# Design review: a minibinder against a Hyphomicrobiales stabilization protein

## The starting interface

The starting design was an 82-residue minibinder that laid two helices against a stabilization protein from Hyphomicrobiales.

Target sequence: MTIRLTRQAETDIEDIAGYVVPRSPQGAMRVEAAIQEALALIARYPAVGHERRQRVRRFALPRYPYLIFYRMNEVDNAIEVLAIRHAARRPEDPSDAH

Starting design: EPRDPESMRRYYREALPLFERLAREEAAKAAGRGEGGPEVVERIARKVGRRALRFLVERLKVPEAYAEALVFFLQLFYRIIN

The two are predicted to dock like this:
């Protein structure tokens, strides 16, 4: 399936870079690689994430405290990444809002 | 010399439109040559990444190690949508 980012997910990537890069550039590159691997896995196995409300799925990265929230769009054969959040800093689940 | 998160977020945001424009130009050139696929995407990401790195370091005065990490995130975005 093809991956699409919502505007919120794009902003979340920007926020993650802003937080991790100044703390450790090398650690930030490892975080980026882990996110890329997770998205590749989701693209191959869309049901891998834990189902939440409103057909939203949540995937927790194995070694980093990040959560990827996504939804399948079967009409377009695409996965919509709704948010990428740090589990402790910004844990808000988009399926819990409104 | 770590920089604060707000500055790094701003640098990423300023470099992103440049990255996207250059990547679009390179993709159009590759398409005009009949080239495509994952190898082409990766080649474009690397080529445009070097241009974005130069912008961050030379124009925005971002220290090189931080600029390299920001470019990884810009390349992530490009590889995701292509």
């Amino acid at each position: 399936m093809t991956i699409r980012l919502t505007r919120q997910a794009e902003t979340d990537i920007e926020d993650i870079a802003g937080y991790v890069v100044p703390r450790s550039p090398q650690g930030a590159m490892r975080v980026e690689a882990a996110i890329q691997e997770a998205l590749a896995l989701i693209a191959r196995y869309p049901a891998v994430g834990h189902e939440r409300r409103q057909r939203v799925r949540r995937f927790a990265l194995p070694r980093y405290p990040y959560l990827i929230f996504y939804r399948m769009n079967e009409v377009d054969n695409a996965i919509e990444v709704l948010a990428i959040r740090h589990a402790a800093r910004r844990p808000e689940d988009p399926s819990d809002a409104h | 010399e770590p920089r604060d998160p707000e500055s790094m977020r701003r640098y990423y945001r300023e470099a992103l439109p440049l990255f996207e424009r250059l990547a679009r130009e390179e993709a159009a050139k590759a398409a005009g040559r009949g080239e495509g696929g994952p190898e082409v995407v990766e080649r474009i990401a690397r080529k445009v990444g070097r241009r974005a790195l130069r912008f961050l370091v030379e124009r925005l005065k971002v220290p090189e190690a931080y600029a390299e990490a920001l470019v990884f995130f810009l390349q992530l975005f490009y590889r995701i949508i292509n």

Every structure and binding outcome here came from computation, with no experimental measurement behind it.

Binder helix 3 ran along the target's helices. Its Ala65, Tyr66, Ala69 and Leu70 covered a nonpolar patch formed by target Val21, Pro22 and Pro25. Further along, binder Phe73 and Leu76 lay by target Glu32, and binder Ile80 reached target Ile3, Leu5 and Leu39. On binder helix 1, Arg9 and Arg13 faced the target's acidic Glu14 and Asp15. Each design was made from, and compared with, the best so far, called the template.

## The nonpolar patch and the acidic pair

With Ala69→Leu in place, the target was predicted to be engaged far worse than by the template. The binder's alanine had rested against target Val21 and Pro25, and the leucine design could not be placed reliably. The helices probably approached too closely here to admit a large, branched side chain.

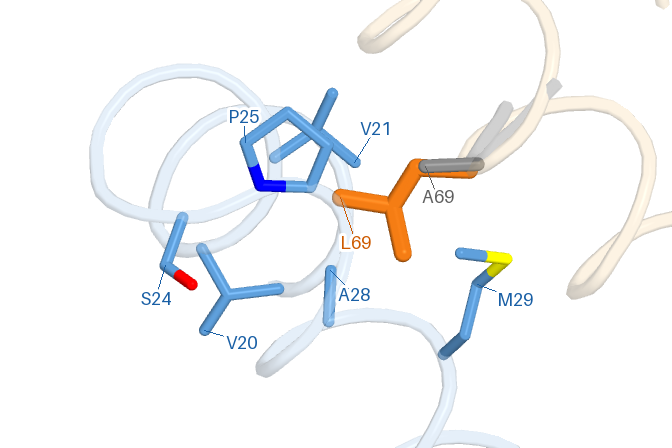
Ala69→Leu, laid onto the template's pose, with the old side chain gray, the new one orange and target residues including Val21, Pro25 and Ala28 blue. Only one of the repeated predictions is pictured each time, with dashes for its possible hydrogen bonds; some don't hold up in repeat predictions, and the text doesn't count them.

For Arg9→Lys + Tyr12→Thr, the model expected binding to fall sharply. Binder Arg9 had formed salt bridges with target Glu14 and Asp15, while Tyr12 leaned on the same Glu14. No dependable complex emerged afterward. Lysine kept the charge without arginine's broad hydrogen-bonding head, and threonine lacked tyrosine's reach, so either mutation could have been responsible.

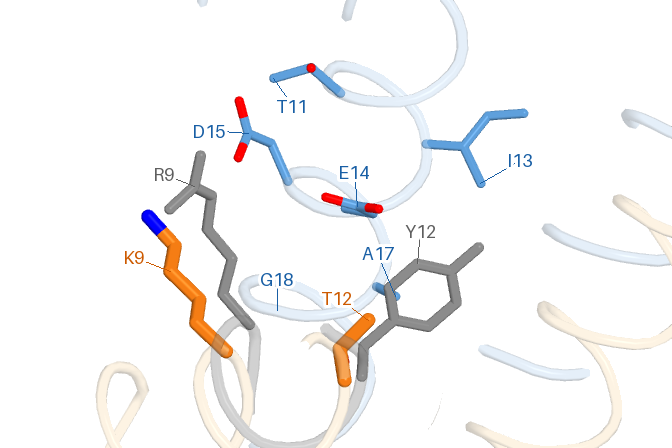
Arg9→Lys + Tyr12→Thr beside target Glu14, Asp15 and Gly18.

## The face of helix 3

Ile80→Glu amounted to a large loss for predicted binding. Isoleucine had touched target Ile3, Leu5 and Leu39, whereas glutamate kept only Leu39. The hydrogen bond from binder Arg79 to target Gln36 also disappeared. A likely cause was the cost of drawing a carboxylate out of water into hydrophobic surroundings.

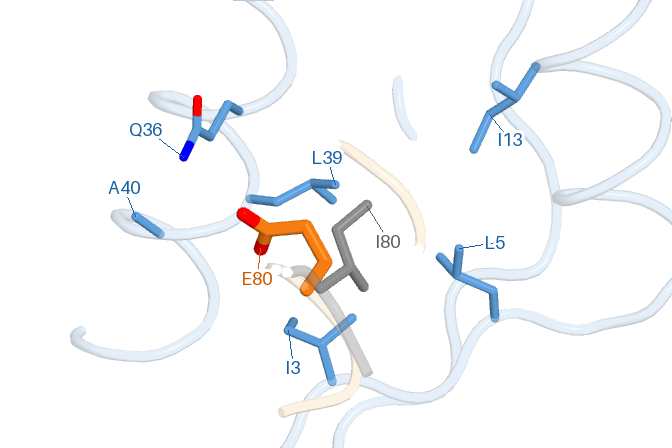
Ile80→Glu among target Ile3, Leu5, Gln36 and Leu39.

When Leu76→Val was introduced, the computed verdict for binding was severe impairment. Valine still met target Glu32 and Gln36 but no longer reached Ile35. Binder Phe77 shifted from target Glu10 toward Ile13, Glu32 and Ile84, while binder Arg9 lost its salt bridge to target Glu14 and binder Arg79 its hydrogen bond to target Gln36. The shorter side chain, also less suited to a helix, may have unsettled the whole fit.

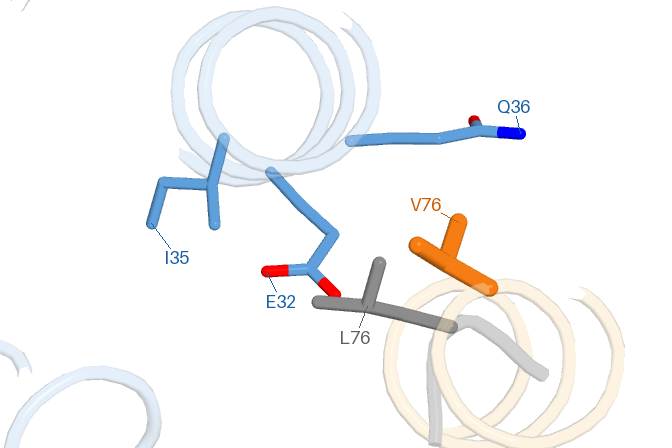
Leu76→Val facing target Glu32, Ile35 and Gln36.

With Arg3→Glu + Leu70→Phe, modelled engagement was much poorer than the template's. Binder Arg3, in a loop, had only grazed target Pro22, while binder Leu70 sat against target Val21. The new design had no trustworthy placement. Crowding by the ring was plausible, but could not be separated from the charge reversal.

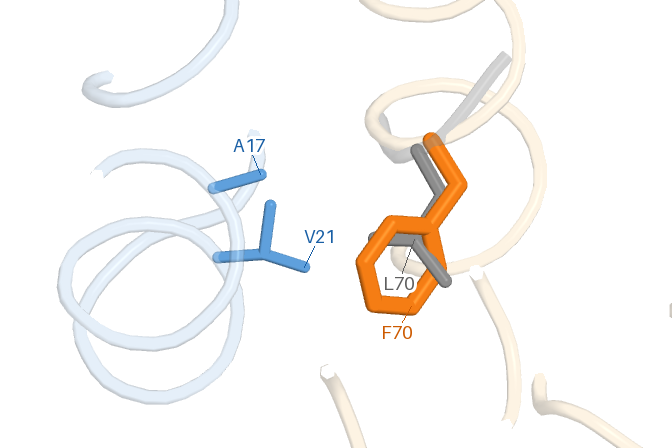
Leu70→Phe near target Ala17 and Val21.

For Pro5→Leu + Leu76→Arg, binding was expected to drop steeply. Pro5 on binder helix 1 had met target Pro22, and binder Leu76 had fitted against target Glu32, Ile35 and Gln36. No convincing bound arrangement remained. A long, charged side chain may have fitted poorly beside Ile35, although the proline mutation could also have contributed.

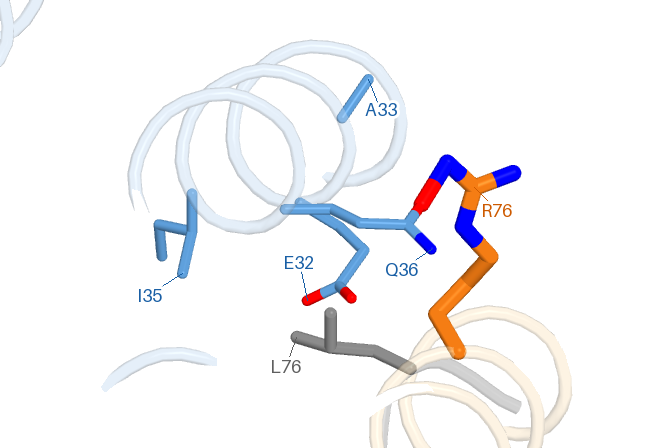
Leu76→Arg beside target Glu32, Ile35 and Gln36.

Ile80→Ala came out as a gain for predicted binding, and this design became the template. Alanine only brushed target Ile3, Leu5 and Leu39, where isoleucine had pressed closely, and binder Ile81 now reached target Leu5. Less bulk may have let the helix end settle more comfortably. Taken with the glutamate result, this suggested a preference for a small, uncharged residue.

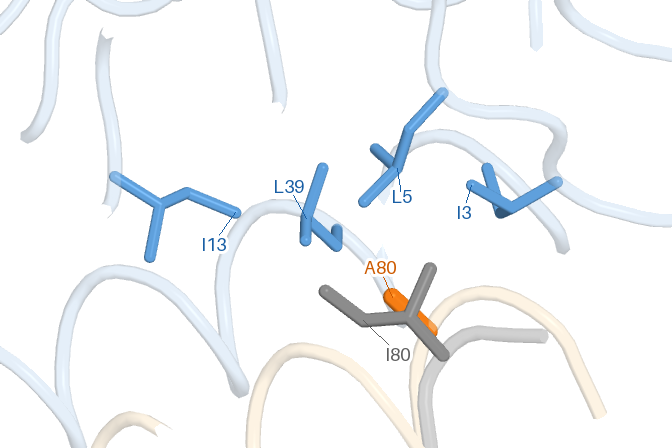
Ile80→Ala among target Ile3, Leu5, Ile13 and Leu39.

Once Leu70→Tyr was introduced, the prediction was a major impairment of binding. Leucine had lain against target Val21, and the tyrosine design found no reliable position on the target. Unlike the earlier phenylalanine, this ring was tested alone, which strengthened the inference that an aromatic side chain was too bulky here.

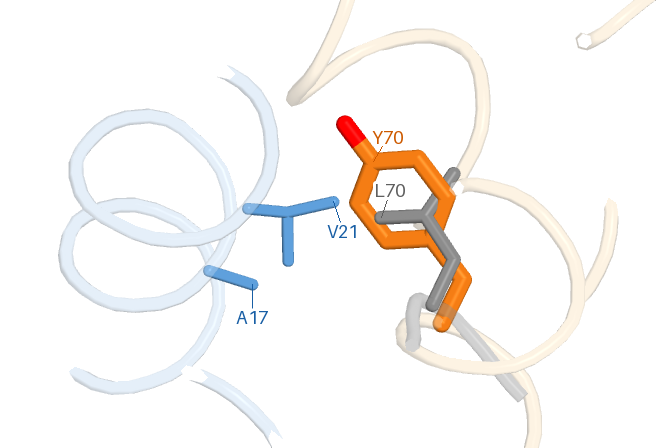
Leu70→Tyr near target Ala17 and Val21.

## The ends and flank of the helix 3 contact

With Ile81→Asn in place, the target was predicted to be engaged about as well as by the template. Asparagine kept the contact with target Leu5 and added a hydrogen bond to its backbone, but binder Phe77 lost touch with that leucine. The changes may have offset each other, and the template kept isoleucine.

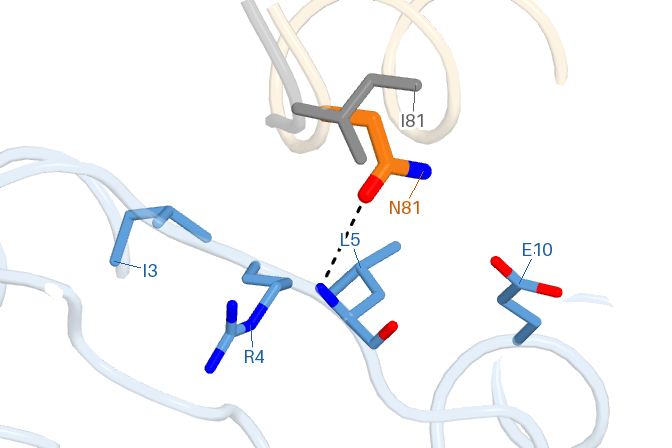
Ile81→Asn beside target Ile3, Arg4, Leu5 and Glu10.

For Ile81→Val, the model expected binding to hold. Valine met Leu5 on the target's strand as isoleucine had, so the extra carbon seemed to matter little this near the binder's C-terminus. The mutation was not carried forward.

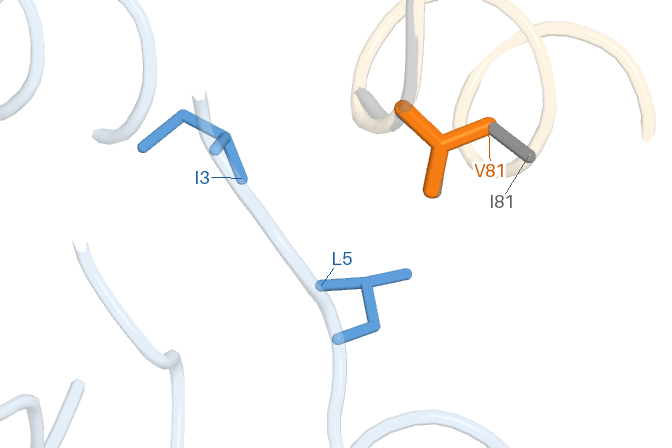
Ile81→Val next to target Ile3 and Leu5.

Ala65→Trp registered as a heavy loss for computed binding. The binder's alanine had sat against target Pro25, and with tryptophan the complex could not be modelled with confidence. As at position 69, one helical turn away, a large side chain probably obstructed the close approach to this proline.

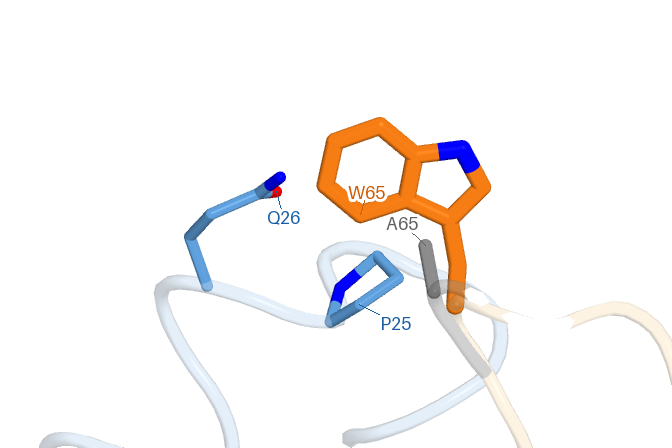
Ala65→Trp, laid onto the template's pose, by target Pro25 and Gln26.

When Phe72→Ala was introduced, the modelled verdict for binding was improvement, and the mutation joined Ile80→Ala in the template. The ring had contacted target Met29 and Glu32, while alanine touched only Glu32. The contacts alone did not explain the gain, though the ring may have hindered the seating of helix 3.

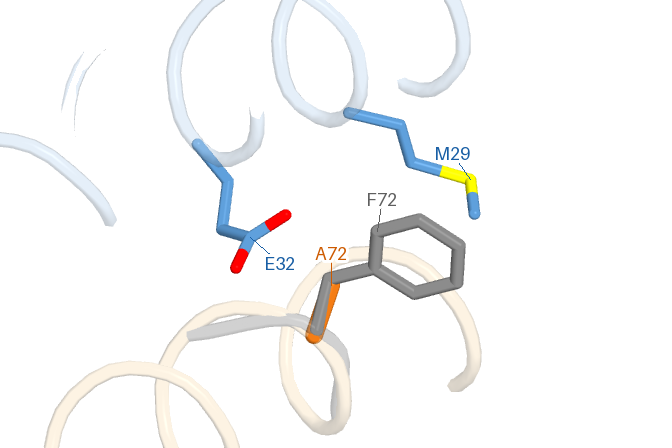
Phe72→Ala opposite target Met29 and Glu32.

With Phe77→Arg + Ile81→Asn, predicted engagement was better than the template's, and both mutations were carried forward. Phenylalanine had rested on target Leu5 and Glu10, whereas arginine formed a salt bridge with Glu10. Asparagine kept isoleucine's contact with target Leu5 and hydrogen-bonded to both that residue's backbone and Glu10. Binder Ala69 and Ala72 also gained contact with target Met29, and binder Phe73 with target Ile13.

Polar partners plausibly suited the glutamate better than a nonpolar ring did. Asparagine alone had been neutral on an earlier template, but arginine was never tested alone, so the gain belonged to the pair.

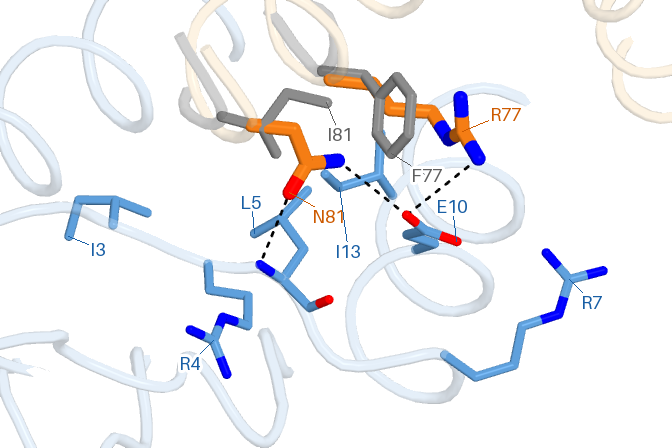
Phe77→Arg + Ile81→Asn around target Leu5, Arg7, Glu10 and Ile13.

## The center of the interface

For Leu76→His, the model expected binding to fall a long way. Leucine had nestled among target Ile13, Glu32, Ile35 and Gln36, and the histidine design gave no credible complex. Alongside the valine design and the pair containing arginine at this position, this suggested that the site needed both leucine's reach and its nonpolar character.

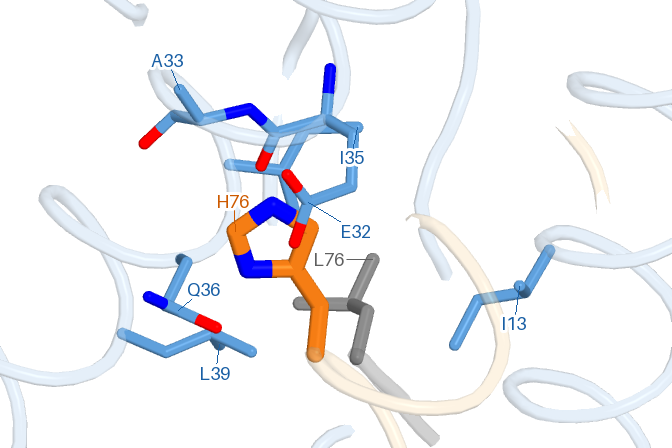
Leu76→His, laid onto the template's pose, among target Ile13, Glu32, Ile35 and Gln36.

Phe73→Tyr was essentially a non-event for predicted binding, and the template stood. Both rings contacted target Ile13, Ile16, Ala17, Val20, Val21, Ala28 and Glu32. Tyrosine added hydrogen bonds to the backbone of Ala28 and Glu32, while binder Ala69 and Ala72 parted from target Met29. The new bonds may only have repaid the lost packing and the cost of burying a hydroxyl.

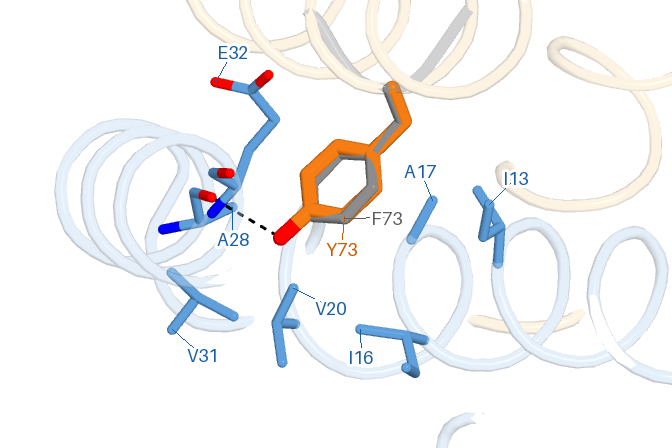
Phe73→Tyr among target Ile13, Ile16, Val20, Ala28 and Glu32.

## The rim of the interface

When Arg3→Ala was introduced, the computed verdict for binding was no appreciable change, and arginine stayed. Either side chain in this binder loop merely skimmed target Pro22. The positive charge seemed dispensable, which pointed toward Leu70→Phe in the earlier pair without ruling out harm from glutamate.

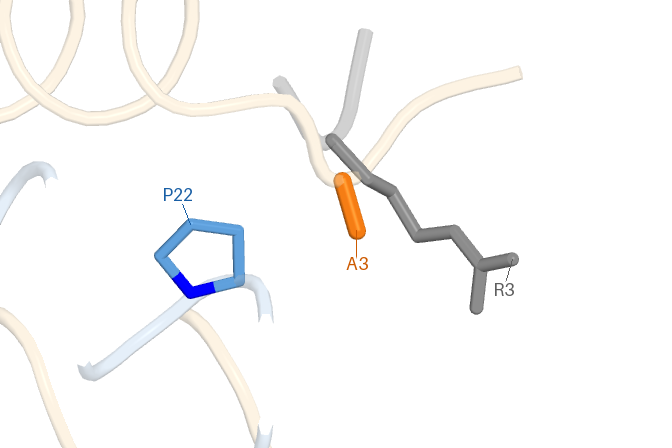
Arg3→Ala near target Pro22.

With Ala72→Ser in place, modelled engagement roughly matched that of the template, which was retained. Serine stayed against target Glu32, but neither it nor binder Ala69 still touched target Met29. Those methionine contacts appeared expendable, and small size seemed to matter more than polarity at position 72.

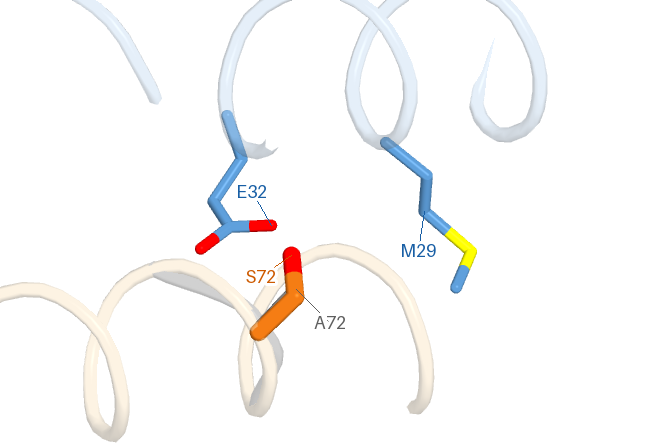
Ala72→Ser opposite target Met29 and Glu32.

For Tyr66→Met, binding was expected to stay about level, and the mutation was not kept. Methionine preserved tyrosine's contacts with target Val21 and Pro22 but lost Pro25, while binder Met8 gained target Gly18. A flexible nonpolar chain apparently covered this patch adequately.

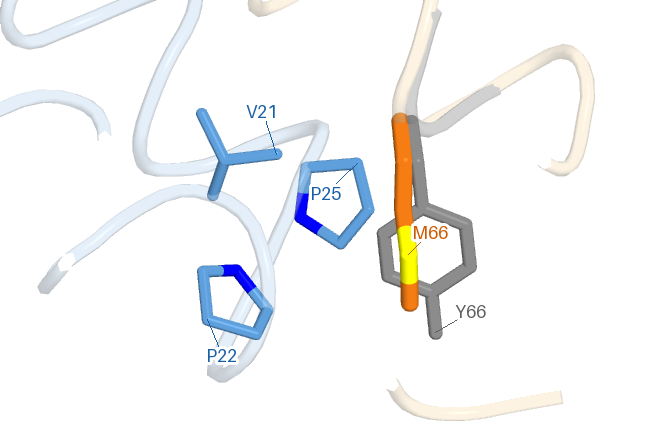
Tyr66→Met over target Val21, Pro22 and Pro25.

Tyr66→Phe made little difference to predicted binding and left the template unchanged. The ring still covered target Val21, Pro22 and Pro25, although binder Ala72 slipped away from target Met29. Together with the methionine design, this implied that nonpolar surface mattered here more than the hydroxyl or the ring itself.

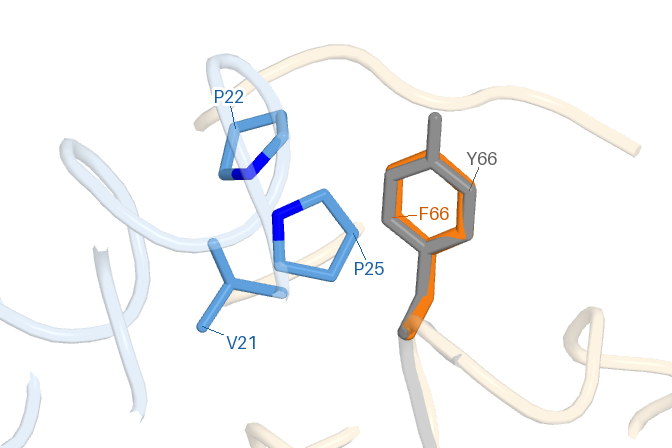
Tyr66→Phe over target Val21, Pro22 and Pro25.

## The whole interface

The best design carried Phe72→Ala + Phe77→Arg + Ile80→Ala + Ile81→Asn. Its predicted binding ranked far above that of the starting design, and its interface was modelled with confidence.

Final design: EPRDPESMRRYYREALPLFERLAREEAAKAAGRGEGGPEVVERIARKVGRRALRFLVERLKVPEAYAEALVAFLQLRYRANN

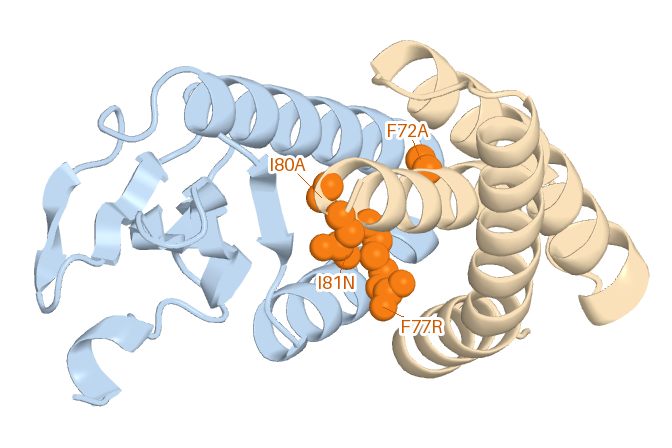
The final complex, with the target pale blue, the binder pale orange and the side chains that differ from the start as orange spheres.

The predictions favored a binder with a nonpolar center on helix 3: phenylalanine or tyrosine at 73 between the target's helices, leucine at 76 reaching target Ile35, and leucine at 70 against target Val21. Around these they favored small side chains, with alanine at 65, 69 and 80 and alanine or serine at 72. Position 66 accepted tyrosine, phenylalanine or methionine, and loop position 3 did as well with alanine as with arginine.

For the target's acidic residues, the predictions favored binder Arg77 and Asn81 together at target Glu10, and keeping binder Arg9 and Tyr12 by target Glu14 and Asp15. Binder Arg13 also bridged to that Glu14 but was never varied. They argued against added bulk at 65 or 69, aromatic rings at 70, shorter or polar replacements at 76, and a negative charge at 80.